# A minibinder for a Eubacterium callanderi sigma factor

Target sigma factor, possibly a single domain: MKDERYKLVEKWVQKAQEGDQKAKEMLLLSFKPLMLSMVQKYVYNPSDYEDAGQDACCAFLESVRDFDPEASVYFHVFIRLRL

Starting binder, 94 residues: SNYIVVTINVTGNVTDYESADAYLDDEEVQVLLYKFSDKPLAAVVPAEVEDADAEYEVEAVFYDEDGDELKTVDVTVDMKGKDAVAKTVDVTVN

Predicted structure:
Amino acid sequence: MKDERYKLVEKWVQKAQEGDQKAKEMLLLSFKPLMLSMVQKYVYNPSDYEDAGQDACCAFLESVRDFDPEASVYFHVFIRLRL
Amino acid sequence: SNYIVVTINVTGNVTDYESADAYLDDEEVQVLLYKFSDKPLAAVVPAEVEDADAEYEVEAVFYDEDGDELKTVDVTVDMKGKDAVAKTVDVTVN
Repeated sequence: MKDERYKLVEKWVQKAQEGDQKAKEMLLLSFKPLMLSMVQKYVYNPSDYEDAGQDACCAFLESVRDFDPEASVYFHVFIRLRL
Repeated sequence: SNYIVVTINVTGNVTDYESADAYLDDEEVQVLLYKFSDKPLAAVVPAEVEDADAEYEVEAVFYDEDGDELKTVDVTVDMKGKDAVAKTVDVTVN
């Protein structure tokens, strides 16, 4: 059973799935540390950081699109598995 | 809706920092805790509020692996009539 504390991010995911650009922006801000961590962990050459950052952003937004709000896992768990 | 995203970057001796709780005006809310082996600890508190002309108090409490409190960080967010505010706070610990 999902904790009521974690419903806000999933509400924003649903709004983003419906095309709400502000919700997408707030989600990107909320998960930026995770995306930066992924870039820094897997990118050897610093000159590739910008392209890797764009790839991480795209993968994040695809994960937002693909998230099933009826799933048994929270979005914040789901996203760590997908990235 | 009126959106808040508070990011708390914690630098220094963060070795023992294992978990966190967050509050918006004393109501417990979600915190996204990012602990990396070679970077500052980051705690992100997303929130949604009804009054864009108000100030809100965001609090994060950090704990070690035994659940003992290590640090409390309080952040005041003034919406100033905006529909979204992102605020970043940098904290150094020993």

The target site is helical. It offers a hydrophobic patch around Trp12 and Met26, a stretch from Ser30 to Gln40, and basic residues including Arg5 and Arg80. The binder meets it with strands and loops. All structures and outcomes here are computed, and none comes from measurement.

Each trial mutates the parent, meaning the best design so far. Mutations carry forward only when a variant becomes the parent.

## The surface around target Pro33

Trial 1, valine in place of Ile4 and phenylalanine in place of Leu33, is predicted to be harmless. Either residue at binder position 4 only grazes target Trp12. Phe33 loses a backbone hydrogen bond to target Arg80, perhaps offset by new contacts elsewhere, such as binder Glu48 with target Trp12.

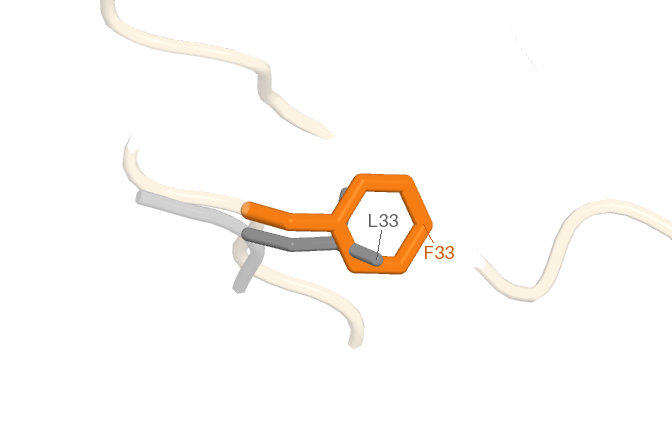
Phenylalanine in place of Leu33, with the old side chain gray and the new one orange; target residues, blue in close-ups, are too distant to appear here. These views use one predicted model apiece and draw its polar contacts as dashes; the text counts only contacts that most of the models share.

Alanine in place of Val44, in trial 2, is also predicted to be harmless. The smaller side chain stays against target Ser30 but leaves target Pro33, suggesting that this contact is dispensable.

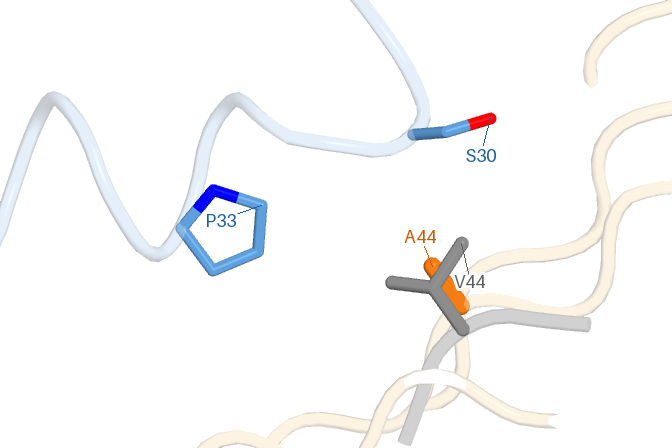
Alanine in place of Val44, with target Ser30 and Pro33.

Trial 3 puts glutamine in place of Lys39 and is predicted to be helpful. The lysine lies against target Gln40 and hydrogen-bonds to it. Glutamine instead bonds to the backbone of target Pro33 and rests on target Pro33 and Leu36. Its neutral amide can donate a hydrogen bond to a backbone carbonyl, and probably suits these nonpolar neighbours better than a charge. This variant becomes the parent.

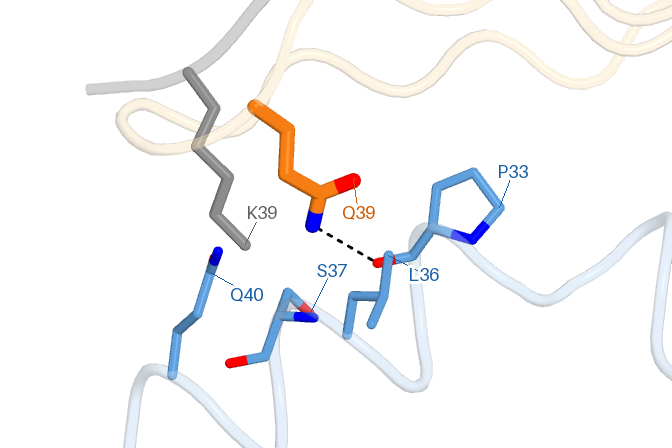
Glutamine in place of Lys39, with target Pro33, Leu36, Ser37 and Gln40.

Trial 4 combines isoleucine in place of Tyr3, tryptophan in place of Tyr34 and glutamate in place of Gln39, a set predicted to be very harmful. Ile3 lacks tyrosine's hydrogen bond to target Asp20. Glu39, whose carboxylate cannot donate, loses the bond to the target's Pro33 backbone. Trp34 adds contact with target Phe31 and Arg80, but its own effect cannot be separated.

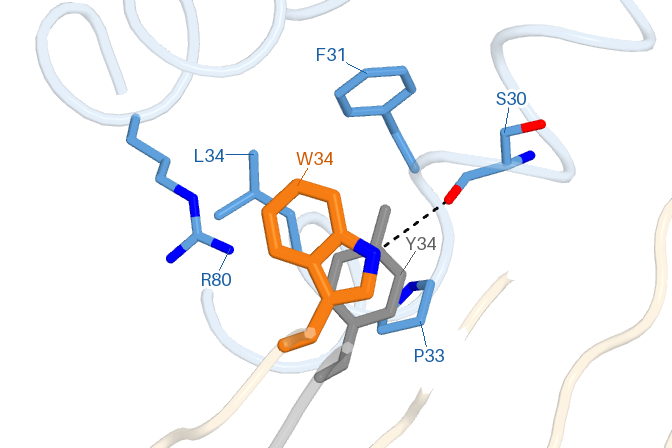
Tryptophan in place of Tyr34, with target Ser30, Phe31, Pro33, Leu34 and Arg80.

## The target's Trp12 helix and neighbouring Ser30

In trial 5, asparagine in place of Glu28, valine in place of Ala47 and arginine in place of Glu48 are predicted to be very harmful together. The salt bridges from binder Glu28 to target Arg5 and from binder Glu48 to target Lys11 and Lys15 disappear. Arg48 finds no stable partner, possibly repelled by those lysines, while Val47 remains peripheral.

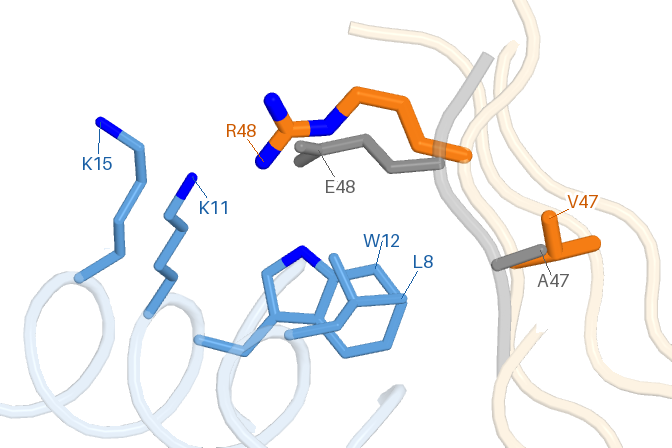
Arginine in place of Glu48 and valine in place of Ala47, with target Leu8, Lys11, Trp12 and Lys15.

Trial 6, leucine in place of Val44 and tyrosine in place of Pro46, is predicted to be strongly harmful. Both positions keep their partners, and Tyr46 adds a hydrogen bond to target Ser30. However, binder Leu32 loses contact with that serine, and binder Tyr34 loses its bond to the serine's backbone. The added bulk may displace neighbouring side chains.

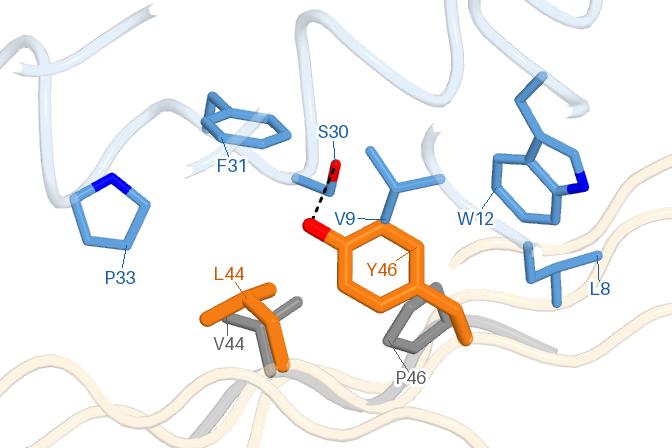
Tyrosine in place of Pro46 and leucine in place of Val44, with target Val9, Trp12 and Ser30.

Trial 7 brings alanine in place of Val5, aspartate in place of Tyr34 and arginine in place of Ala86, and is predicted to be very harmful. No reliable bound arrangement emerges. In the parent, Val5 covers target Trp12 and Met26, Tyr34 covers target Pro33 and Leu34, and Ala86 grazes target Leu29. Removing hydrophobic bulk and adding charge beside these surfaces is a plausible cause.

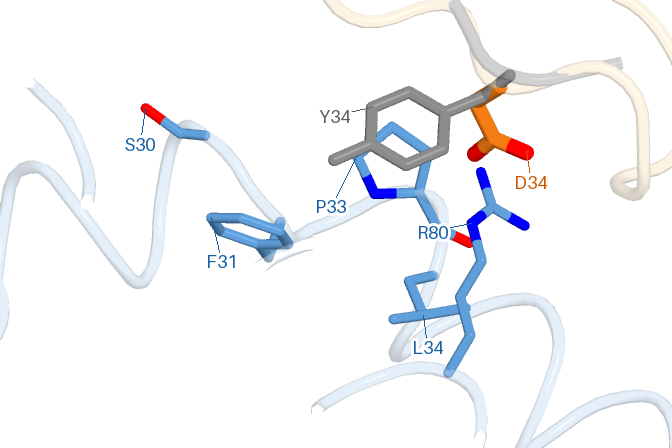
Aspartate in place of Tyr34, overlaid on the parent's pose, with target Ser30, Pro33 and Leu34.

Tyrosine in place of Ala47 and phenylalanine in place of Glu48 make up trial 8, which is predicted to be harmful. Tyr47 hardly reaches the target. Phe48 trades the salt bridges and target Leu8 for contact with target Trp12, Lys15, Ala23 and Met26. Meanwhile, binder Glu28 loses target Arg5, so the new packing may shift the binder.

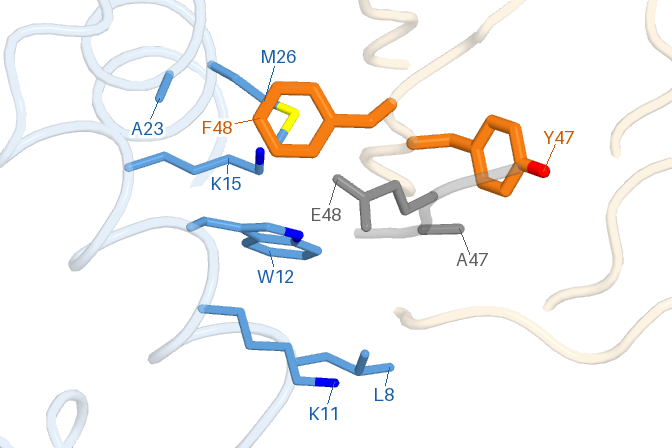
Phenylalanine in place of Glu48 and tyrosine in place of Ala47, with target Leu8, Trp12, Lys15 and Met26.

## The edges at target Gln40, Tyr6 and Leu8

Trial 9, histidine in place of Asp38, is predicted to be harmless. The binder's backbone hydrogen bond to target Gln40 fades to a glancing contact, apparently at little cost.

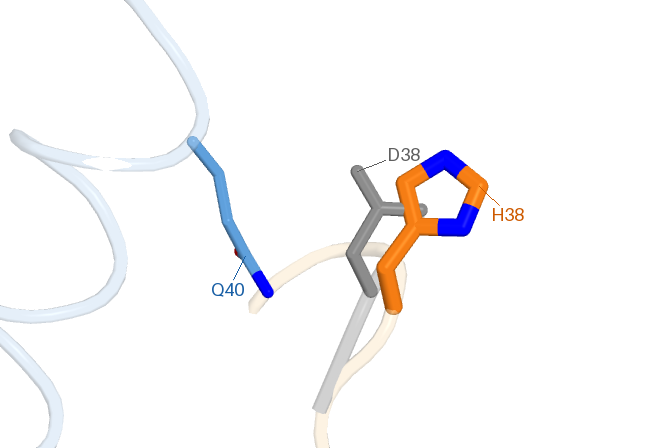
Histidine in place of Asp38, with target Gln40.

Trial 10 puts leucine in place of Gln30, valine in place of Leu32 and asparagine in place of Gln39. The combination is predicted to be very harmful. Leu30 adds contact with target Arg5, but Val32 leaves the target's Ser30, Phe31 and His76 for its Tyr6. Asn39 bonds to target Ser37 instead of the target's Pro33 backbone. Both shortened side chains may lack the reach for their former partners.

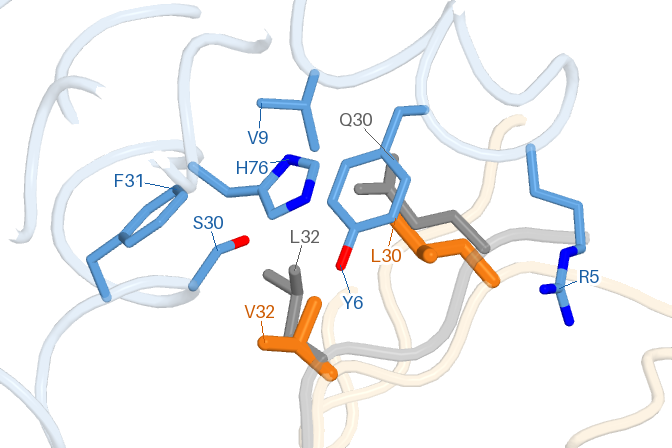
Leucine in place of Gln30 and valine in place of Leu32, with target Arg5, Tyr6, Phe31 and His76.

In trial 11, tyrosine in place of Asp38 is predicted to be harmless. Like histidine, it gives up the backbone bond and merely brushes target Gln40, which points to a tolerant position.

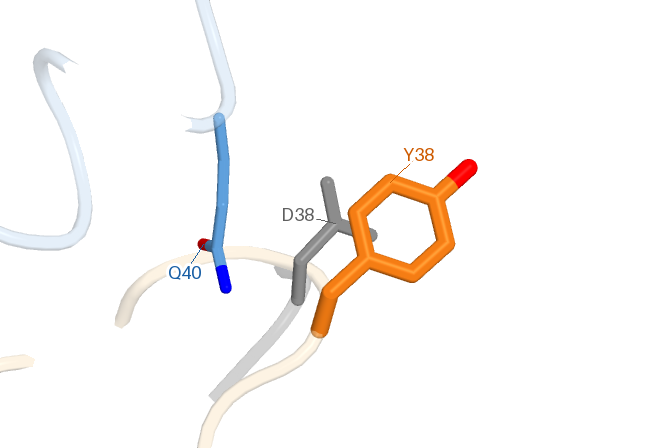
Tyrosine in place of Asp38, with target Gln40.

Trial 12, glycine in place of Ala47 and valine in place of Glu48, is predicted to be helpful. Gly47 stays peripheral, and Val48 keeps contact with target Leu8 while giving up the salt bridges. Elsewhere, binder Asp83 gains a salt bridge with target Lys22, and binder Tyr34 reaches target Arg80. The local contacts do not explain the gain, which may come from these wider adjustments. Both mutations pass into the parent.

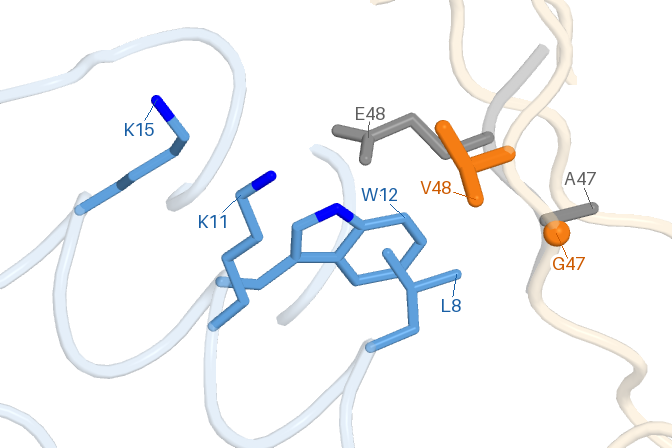
Valine in place of Glu48 and glycine in place of Ala47, with target Leu8, Lys11, Trp12 and Lys15.

## Target Arg80 and the Phe31 to Gln40 stretch

Trial 13 combines valine in place of Glu18, glutamate in place of Leu32 and phenylalanine in place of Tyr34, and is predicted to be helpful. Glu32 retains contact with target Phe31 and His76 and adds a salt bridge to target Arg80. Phe34, lacking a hydroxyl, loses the bond to the target's Ser30 backbone and lies against target Phe31, Pro33 and Arg80. Binder position 18 has no lasting target contact before or after. The new charge pair is a plausible contributor, though it is not isolated. All three mutations join the parent.

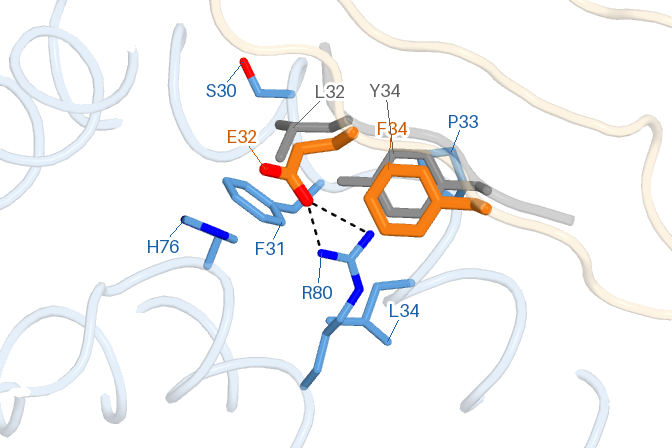
Phenylalanine in place of Tyr34 and glutamate in place of Leu32, with target Phe31, Pro33, His76 and Arg80.

Leucine in place of Glu32 with glutamine in place of Phe36, in trial 14, is predicted to be very harmful. Leu32 keeps the packing but loses the salt bridge to target Arg80. Gln36 bonds to the target's Pro33 backbone, yet no longer covers target Pro33 and Leu34 as the ring does. Either loss could matter.

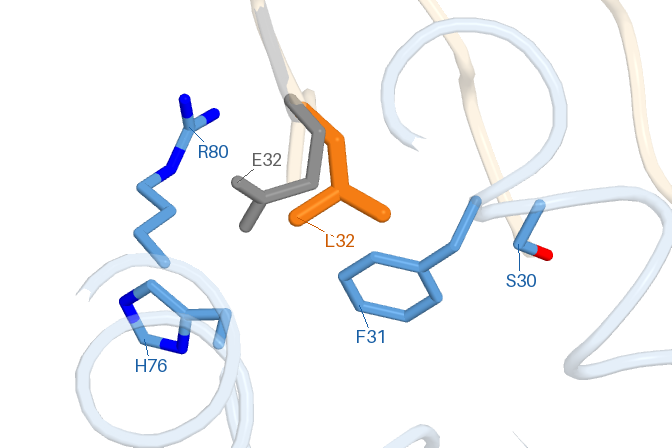
Leucine in place of Glu32, with target Ser30, Phe31, His76 and Arg80.

Trial 15, arginine in place of Gln39, is predicted to be harmful. Arginine keeps contact with target Leu36, but hydrogen-bonds to target Gln40, as the original lysine does, and leaves target Pro33. This supports the inference that glutamine's bond to the backbone is the more useful one.

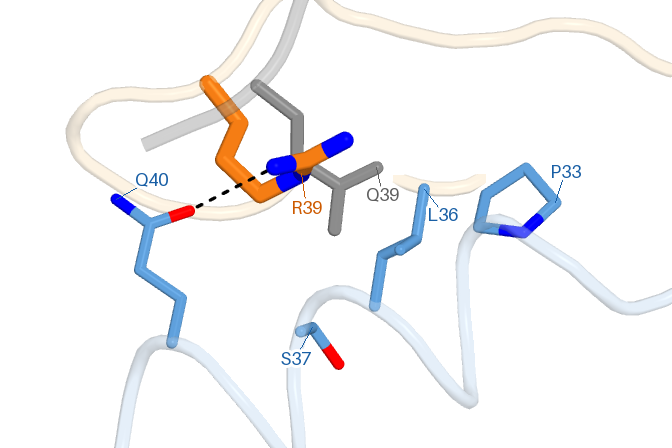
Arginine in place of Gln39, with target Pro33, Leu36, Ser37 and Gln40.

In trial 16, serine in place of Glu32 is predicted to be severely harmful. The binder can no longer be placed reliably on the target. Serine is uncharged and probably too short to cover target Phe31 and His76, so lost packing and the lost salt bridge may both contribute.

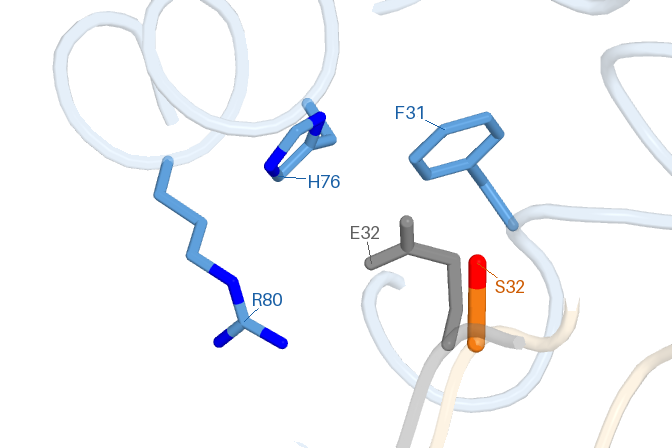
Serine in place of Glu32, with target Phe31, His76 and Arg80.

## The whole interface

The best design comes from trial 13 and is predicted to be far better than the start, with a confidently modelled interface. Its new residues are Val18, Glu32, Phe34, Gln39, Gly47 and Val48.

Final binder: SNYIVVTINVTGNVTDYVSADAYLDDEEVQVELFKFSDQPLAAVVPGVVEDADAEYEVEAVFYDEDGDELKTVDVTVDMKGKDAVAKTVDVTVN

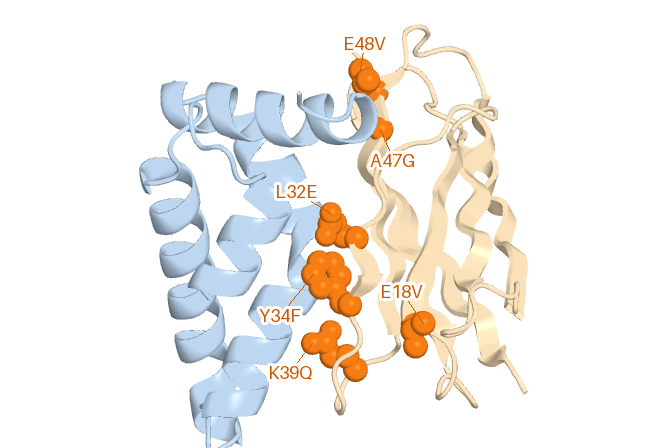
The final complex, with the target pale blue, the binder pale orange and side chains that differ from the start as orange spheres.

Single mutations give the clearest guidance. The predictions favor glutamine over lysine or arginine at binder position 39, where it reaches the target's Pro33 backbone. At binder position 32 they favor glutamate over serine, lying against target Phe31 and His76 and pairing with target Arg80.

Less directly, combined mutations favor aromatic rings at binder positions 34 and 36 over target Pro33, binder Tyr3 and Val5 against target Trp12, and an acid at binder position 28 facing target Arg5. Compact residues appear to suit binder positions 44 and 46 to 48, while position 38 tolerates histidine or tyrosine. The predictions argue against crowding that compact stretch, shortening binder residues 32 or 39, and replacing the rings over target Pro33 with smaller polar side chains.